Interviewer: The surface in question is the C-terminal helix and a nearby strand of a putative pterin-4-alpha-carbinolamine dehydratase from Polynucleobacter, and the binder covering it is a nanobody.

The target: MQPLITNTQRDHLSVDCPDWKLMSSRDALQKTFVFKNFQEAFSCMSEIAVIAEELNHHPEWFNVWNRLDITLSTHDSDGLTLKDIQLAKAIDRICLKKLLEA

The starting nanobody, numbered sequentially like the target: QVQLVETGGGLVQAGGSLRLSCVASGGTSSYNLAGWFRQAPGKERDFVAGISRSGTLTYYQDSVKGRFTISRDNAKNTVYLQMNSLKPEDTAVYYCKAASSTLSKSVPDRHVWGRGTLVTVSS

A model of the two together, with the target as the first chain:
Amino acid sequence: MQPLITNTQRDHLSVDCPDWKLMSSRDALQKTFVFKNFQEAFSCMSEIAVIAEELNHHPEWFNVWNRLDITLSTHDSDGLTLKDIQLAKAIDRICLKKLLEA
Amino acid sequence: QVQLVETGGGLVQAGGSLRLSCVASGGTSSYNLAGWFRQAPGKERDFVAGISRSGTLTYYQDSVKGRFTISRDNAKNTVYLQMNSLKPEDTAVYYCKAASSTLSKSVPDRHVWGRGTLVTVSS
Repeated sequence: MQPLITNTQRDHLSVDCPDWKLMSSRDALQKTFVFKNFQEAFSCMSEIAVIAEELNHHPEWFNVWNRLDITLSTHDSDGLTLKDIQLAKAIDRICLKKLLEA
Repeated sequence: QVQLVETGGGLVQAGGSLRLSCVASGGTSSYNLAGWFRQAPGKERDFVAGISRSGTLTYYQDSVKGRFTISRDNAKNTVYLQMNSLKPEDTAVYYCKAASSTLSKSVPDRHVWGRGTLVTVSS
């Protein structure tokens, strides 16, 4: 079971995970991505899925057409762990290139 | 009506350096991504490098890693591409791009391109 992130790590979230928002209802990070169309959103999800399997850490997500809402939390720890931060960073890198290329 | 203007292109010998600047004007605060692309004669436009608004997230195409550095100065609404160890195959028109990845009605065009600046690298 992964430990929860420390208060120091929480204070650095705006640098480590830019534009990810802390949810008020649960200890989780959320970010919305808007793509050109459904195919670009799904392509990004497919690349994220590969990294999620490698990390053995998976997002909660909602997709409708070109919109993708991603929520990250560690269920076994009932909150945010370093695995959530690691996955958030990987998602940001994957999506940066995809969004600029679109 | 964001407008992007690239400067800094020119003729340079192989091994040399150039710094490209992309100055944005208009309502730029809604664009959270910026990047550089290039198009060599007879080729498709290729991604070179990208940067987030905060500057903390960057990405580089493999062929330019270690040689090119993207950066930004938000006070000047400017994105830079520092190009070192230039090679003849870097010869291209370089284009700046701004993009928005969020749902915002204040961003009527989600992608904006500059007009390009020519970089010629002679052997």

How do they meet?

Designer: The nanobody's CDR1, CDR2 and framework residues Phe37 and Phe47 lie against the helix, around the target's Leu96 and Leu100, while CDR3 reaches the target's Val34 on the strand. All structures and effects here are computed, with no experiment to confirm them.

Interviewer: Each candidate mutates the nanobody and is compared with the baseline, the best design so far. What about leucine 33 to glutamine with threonine 102 to alanine?

Designer: Leu33 in CDR1 rests on the target's Leu96, Leu99 and Leu100; Thr102 in CDR3 grazes the strand. The pair is expected to reduce affinity. No reliable pose emerges, so I can only suspect that polar glutamine suits those leucines poorly.

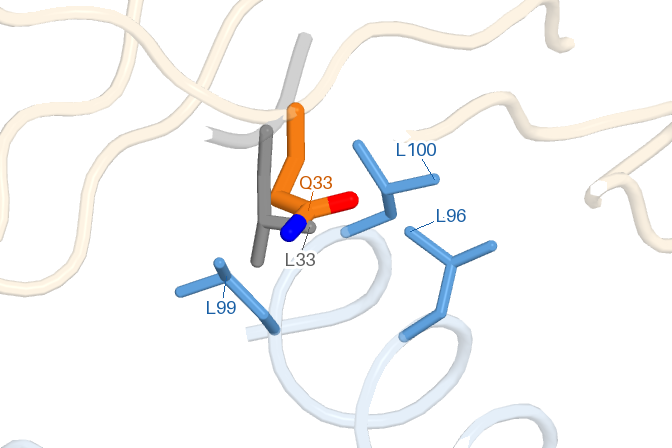
Leucine 33 to glutamine by the target's Leu96, Leu99 and Leu100, with the old side chain gray, the new orange and target residues blue. Each close-up shows one of several predicted models, with close polar atoms joined by dashes; the discussion ignores those that don't recur across predictions.

Interviewer: And threonine 102 to serine with arginine 110 to tyrosine?

Designer: Thr102 brushes the target's Val34, and Arg110, also in CDR3, leans on it. Predicted affinity is essentially unchanged, so the baseline stays. Tyr110 finds no steady partner and neighboring strand contacts disappear, apparently at little cost.

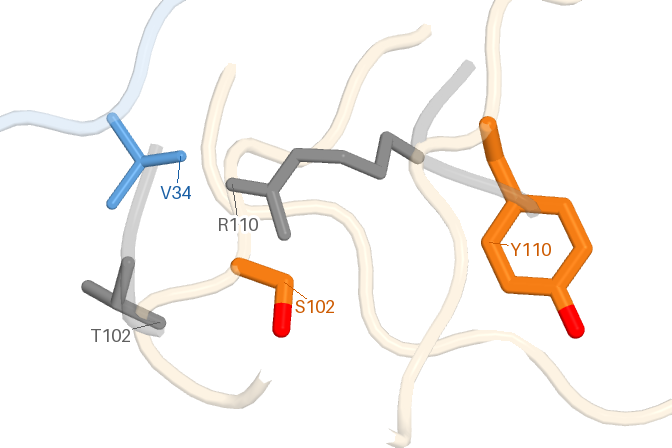
Threonine 102 to serine and arginine 110 to tyrosine, with the target's Val34.

Interviewer: What happens with alanine 34 to valine and leucine 57 to threonine?

Designer: Ala34 in CDR1 skims the target's Leu100; Leu57 in CDR2 lies against its Asp92, Arg93 and Leu96. This is computed to be favorable and becomes the baseline. The valine remains peripheral, while Thr57 keeps Asp92 and Leu96. A smaller, partly polar residue may suit that charged edge, though either mutation could be responsible.

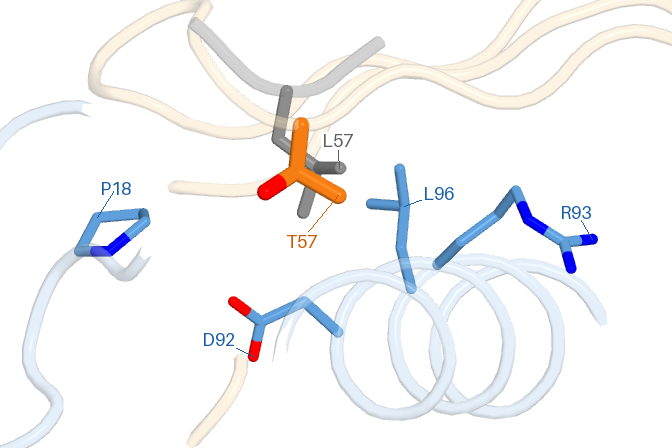
Leucine 57 to threonine among the target's Pro18, Asp92, Arg93 and Leu96.

Interviewer: Take serine 52 to asparagine, threonine 58 to isoleucine and leucine 103 to tyrosine.

Designer: Ser52 and Thr58 in CDR2 graze the helix, and Leu103 in CDR3 now only brushes the target's Val34, Phe35, Lys36 and Asn66. Together they are expected to enhance affinity, and all carry forward. Tyr103 settles against Val34, Phe35 and Lys36, with a backbone-to-backbone hydrogen bond to Val34. Its broad ring plausibly steadies the loop, though its contribution isn't isolated.

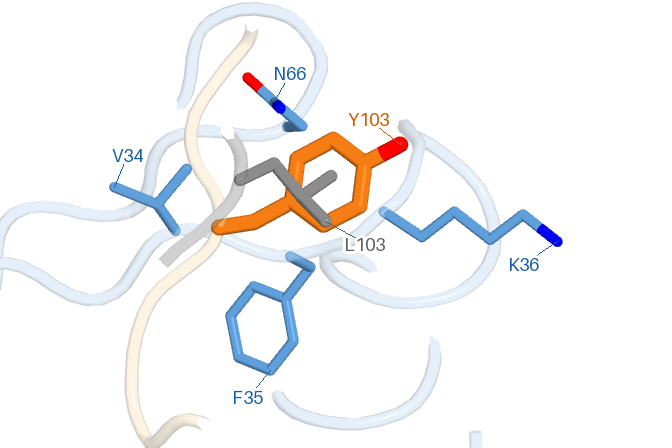
Leucine 103 to tyrosine by the target's Val34, Phe35, Lys36 and Asn66.

Interviewer: How about glycine 50 to phenylalanine, asparagine 52 to valine and tyrosine 103 to lysine?

Designer: Gly50 and Asn52 lightly touch the target's Leu96, and Tyr103 holds the strand. The computed effect is strongly unfavorable. Phe50 reaches the target's Leu96, Lys97 and Leu100, but neighboring helix contacts drop away and Lys103 hardly meets the strand. Crowding and the missing tyrosine may both contribute.

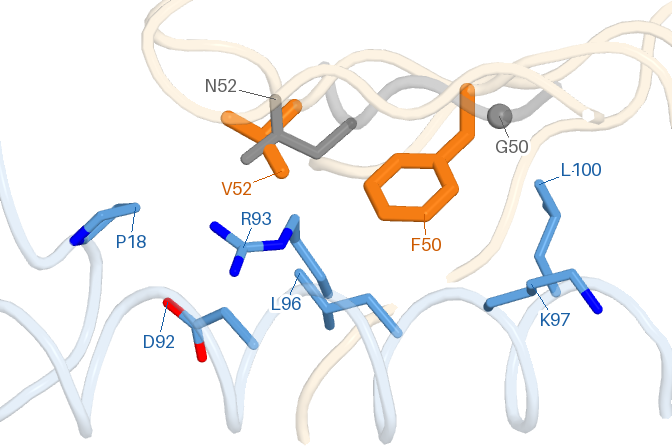
Glycine 50 to phenylalanine and asparagine 52 to valine, near the target's Leu96, Lys97 and Leu100.

Interviewer: Suppose we combine leucine 33 to phenylalanine, threonine 56 to tyrosine and tyrosine 103 to aspartate.

Designer: Leu33 covers the helix leucines, Thr56 in CDR2 skims the target's Val15 and Pro18, and Tyr103 lies along the strand. Affinity is expected to fall. Phe33 keeps the leucines and Tyr56 rests on Val15, but Asp103 retains only the target's Val34, without the hydrogen bond. That shrunken coverage is a likely cause.

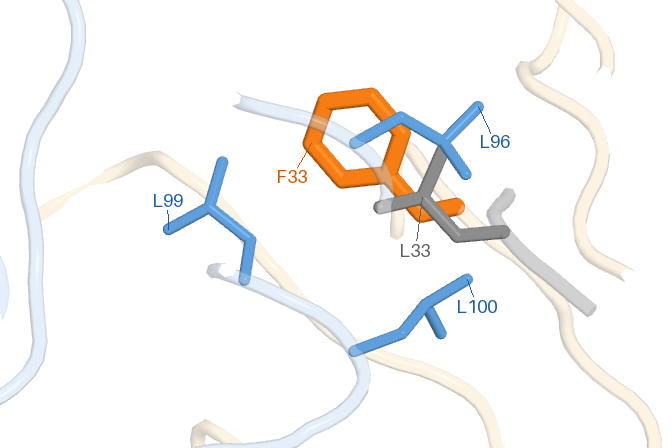
Leucine 33 to phenylalanine by the target's Leu96, Leu99 and Leu100.

Interviewer: What of leucine 33 to valine, isoleucine 51 to leucine and tyrosine 103 to leucine?

Designer: Leu33 and Tyr103 have those same partners, and Ile51 in CDR2 grazes the target's Leu96. This set is expected to reduce affinity sharply. The shorter Val33 misses the target's Leu99, and Leu103 holds only its Val34. Hydrophobicity without reach seems insufficient.

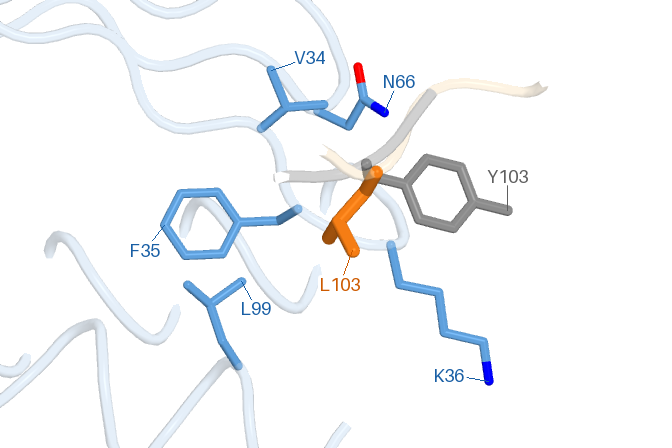
Tyrosine 103 to leucine, with the target's Val34, Phe35, Lys36, Asn66 and Leu99.

Interviewer: Consider asparagine 32 to aspartate, aspartate 109 to isoleucine and arginine 110 to tyrosine.

Designer: In the baseline, none of these CDR1 and CDR3 residues steadily touches the target. The combination is computed to be favorable and becomes the new baseline. The replacements make no steady contact either, but Tyr103 now also reaches the target's Leu99. A shift in loop shape is possible; the contacts offer no direct explanation.

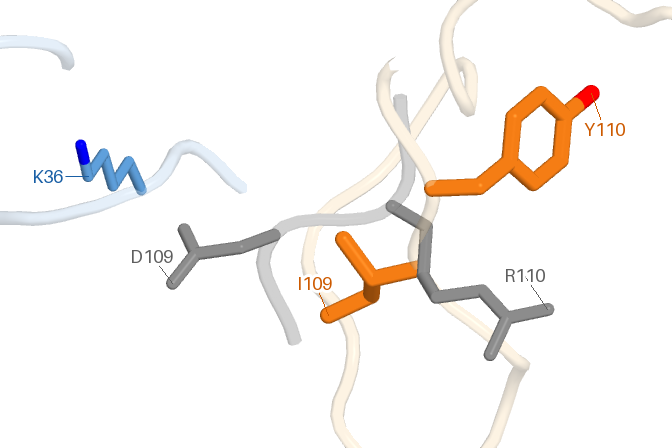
Arginine 110 to tyrosine and aspartate 109 to isoleucine, with the target's Lys36.

Interviewer: Then tyrosine 59 to glutamate, serine 101 to leucine and tyrosine 103 to alanine?

Designer: Tyr59 in CDR2 lies on the target's Arg93 and Lys97, Ser101 in CDR3 brushes its Leu99, and Tyr103 bridges strand and helix. The result is computed to be unfavorable. Glu59 only grazes those basic residues, while Leu101 and Ala103 lack steady contacts. Opposite charge apparently cannot make up for the lost rings.

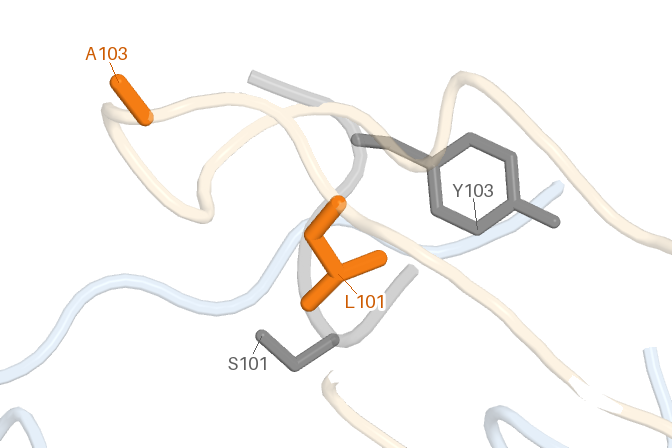
Tyrosine 103 to alanine and serine 101 to leucine, with the old binder overlaid on the new pose and no target residue near enough to draw.

Interviewer: Where do threonine 57 to serine and histidine 111 to alanine lead?

Designer: Thr57 now sits against the target's Asp92, Arg93 and Leu96; His111 in CDR3 skims its Leu99 and Ala102. They are expected to reduce affinity greatly. Ser57 hardly touches the helix, Ala111 loses contact, and Tyr103 gives up its hydrogen bond. The binder's Asp32 also nears the target's like-charged Asp19. Threonine's methyl group and histidine's ring may both provide support.

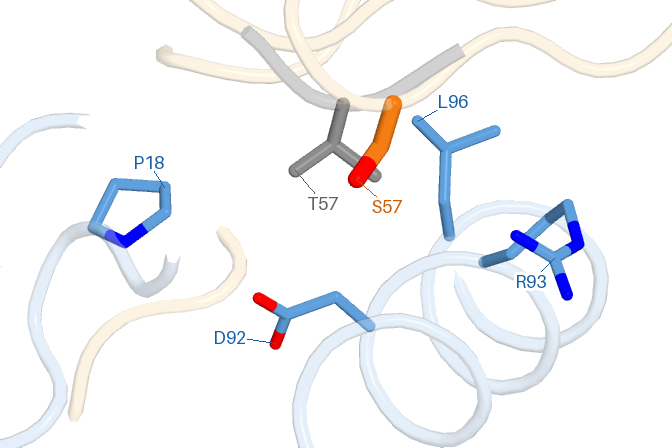
Threonine 57 to serine among the target's Pro18, Asp92, Arg93 and Leu96.

Interviewer: And threonine 56 to serine with histidine 111 to glycine?

Designer: Thr56 grazes the target's Val15 and Pro18, and His111 the helix end. This pairing is computed to be very unfavorable. Ser56 gains a hydrogen bond to Val15's backbone, but Tyr103 loses its own, along with the target's Phe35 and Lys36. Perhaps His111 helps position CDR3.

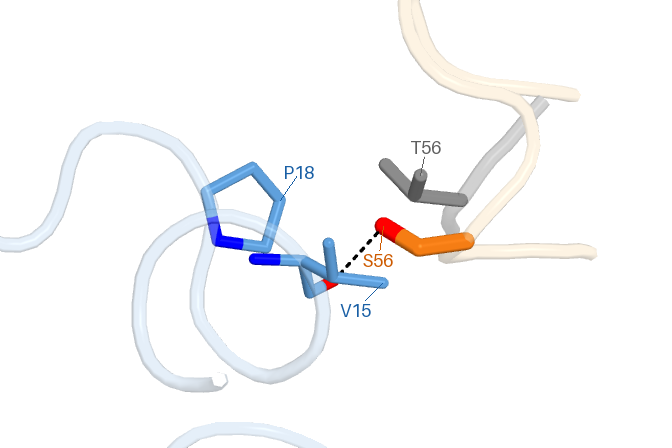
Threonine 56 to serine beside the target's Val15 and Pro18.

Interviewer: How do threonine 57 to lysine, isoleucine 58 to arginine and serine 104 to arginine fare?

Designer: Thr57 rests on the helix, Ile58 brushes the target's Arg93, and Ser104 in CDR3 brushes its Val34. The trio is expected to reduce affinity. Lys57 swings toward the target's Asp16 and Pro18, hydrogen bonding to Asp16's backbone, and neither arginine finds a steady partner. Phe47 loses the target's Leu100 and Glu101, suggesting a poorer seat on the helix.

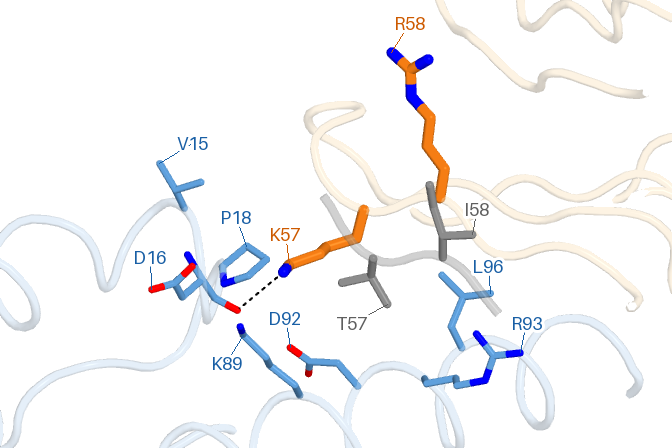
Threonine 57 to lysine and isoleucine 58 to arginine, with the target's Asp16, Pro18, Asp92, Arg93 and Leu96.

Interviewer: What about threonine 56 to serine alongside serine 101 to isoleucine?

Designer: Both touch lightly, Thr56 at the target's Val15 and Pro18, Ser101 at its Leu99. A large drop in affinity is expected. Ile101 presses on Leu99, but Tyr103 again loses its hydrogen bond and the target's Phe35 and Lys36. Added bulk may displace the loop, although Ser56 appears in both candidates with that pattern and could be responsible.

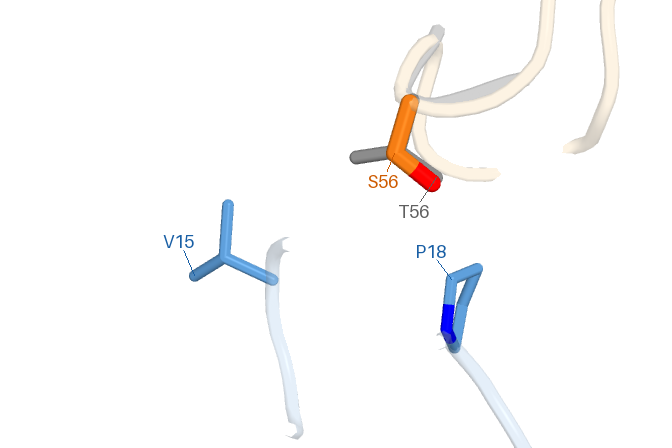
Threonine 56 to serine, shown with the target's Val15 and Pro18.

Interviewer: Take isoleucine 51 to phenylalanine, threonine 57 to phenylalanine and lysine 97 to valine.

Designer: Ile51 and Thr57 meet the target's Leu96. The binder's Lys97, in CDR3, rests on the target's Leu100 and hydrogen bonds to the backbone of Leu100 and Ala102. These mutations are computed to be highly unfavorable. There is no trustworthy pose to interpret, but valine cannot supply those side-chain bonds, and the rings may crowd CDR2.

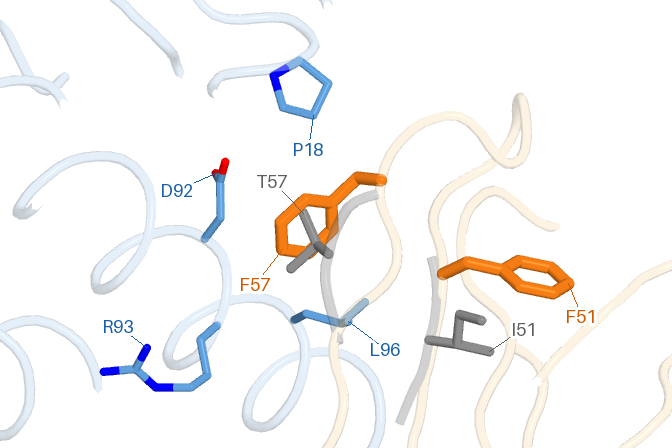
Threonine 57 to phenylalanine and isoleucine 51 to phenylalanine, with the target's Pro18, Asp92, Arg93 and Leu96.

Interviewer: And leucine 33 to isoleucine with tyrosine 103 to arginine?

Designer: Leu33 covers the helix leucines, and Tyr103 spans from the strand to the target's Leu99. Expected affinity goes down. Ile33 keeps the same partners, whereas Arg103 has no steady contact, which points toward the loss of the ring.

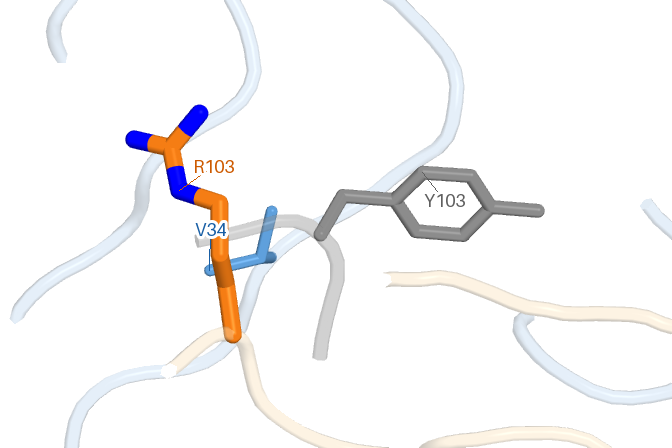
Tyrosine 103 to arginine with the target's Val34, the old binder overlaid on the new pose.

Interviewer: What follows from isoleucine 58 to tyrosine and tyrosine 59 to tryptophan?

Designer: Ile58 skims the target's Arg93, and Tyr59 lies on its Arg93 and Lys97. The change is computed to be unfavorable. Both replacements hydrogen bond to Arg93, and Trp59 spreads onto Leu96 and Leu100, but the binder's Phe37 and Phe47 lose Leu100. The bigger ring may be displacing useful framework contacts.

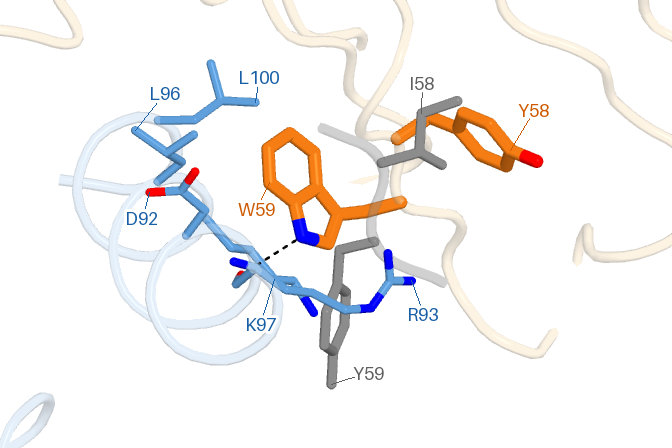
Tyrosine 59 to tryptophan and isoleucine 58 to tyrosine, against the target's Arg93, Leu96, Lys97 and Leu100.

Interviewer: How about valine 34 to lysine with serine 104 to arginine?

Designer: The binder's Val34 grazes the target's Leu100, and Ser104 grazes the strand. This candidate is expected to reduce affinity. Lys34 remains marginal, Arg104 has no steady partner, and Tyr59 slips off the target's Arg93, though Thr102 gains a hydrogen bond to the strand. These shifts don't clearly explain the loss.

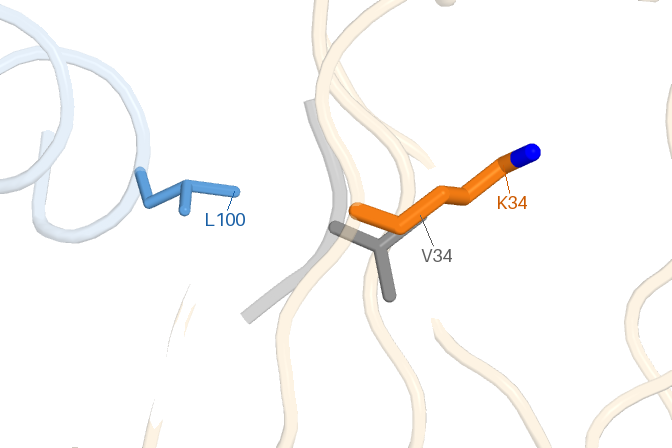
Valine 34 to lysine near the target's Leu100.

Interviewer: Which design comes out best overall?

Designer: The baseline carrying Asp32, Val34, Asn52, Thr57, Ile58, Tyr103, Ile109 and Tyr110. Its modelled interface is confident, and it is expected to enhance affinity greatly over the start.

Its sequence: QVQLVETGGGLVQAGGSLRLSCVASGGTSSYDLVGWFRQAPGKERDFVAGINRSGTTIYYQDSVKGRFTISRDNAKNTVYLQMNSLKPEDTAVYYCKAASSTYSKSVPIYHVWGRGTLVTVSS

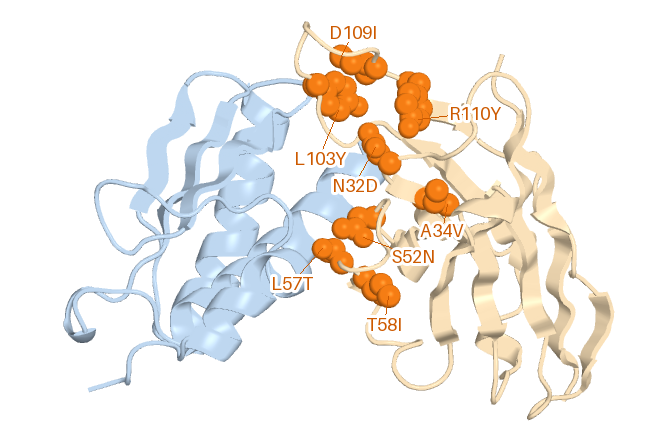
The final complex, with the target pale blue, the binder pale orange and side chains that differ from the start as orange spheres.

Interviewer: So what does this target want from a binder?

Designer: The predictions favor hydrophobic cover for the target's Leu96, Leu99 and Leu100, supplied by the binder's Leu33, Phe37 and Phe47. At the helix's charged edge, they favor compact threonine at binder position 57 and tyrosine at 59. The binder's Lys97 hydrogen bonds to the backbone at the helix end, and Tyr103 links the strand to the helix with its ring and a backbone hydrogen bond.

Since the mutations come in groups, individual preferences remain inferences. Still, the predictions argue against replacing Tyr103 with charged or aliphatic residues, shrinking Thr56, Thr57 or His111, and adding bulk or positive charge to CDR2. New contacts seem to help little when they cost the framework its hold on the helix or Tyr103 its hold on the strand.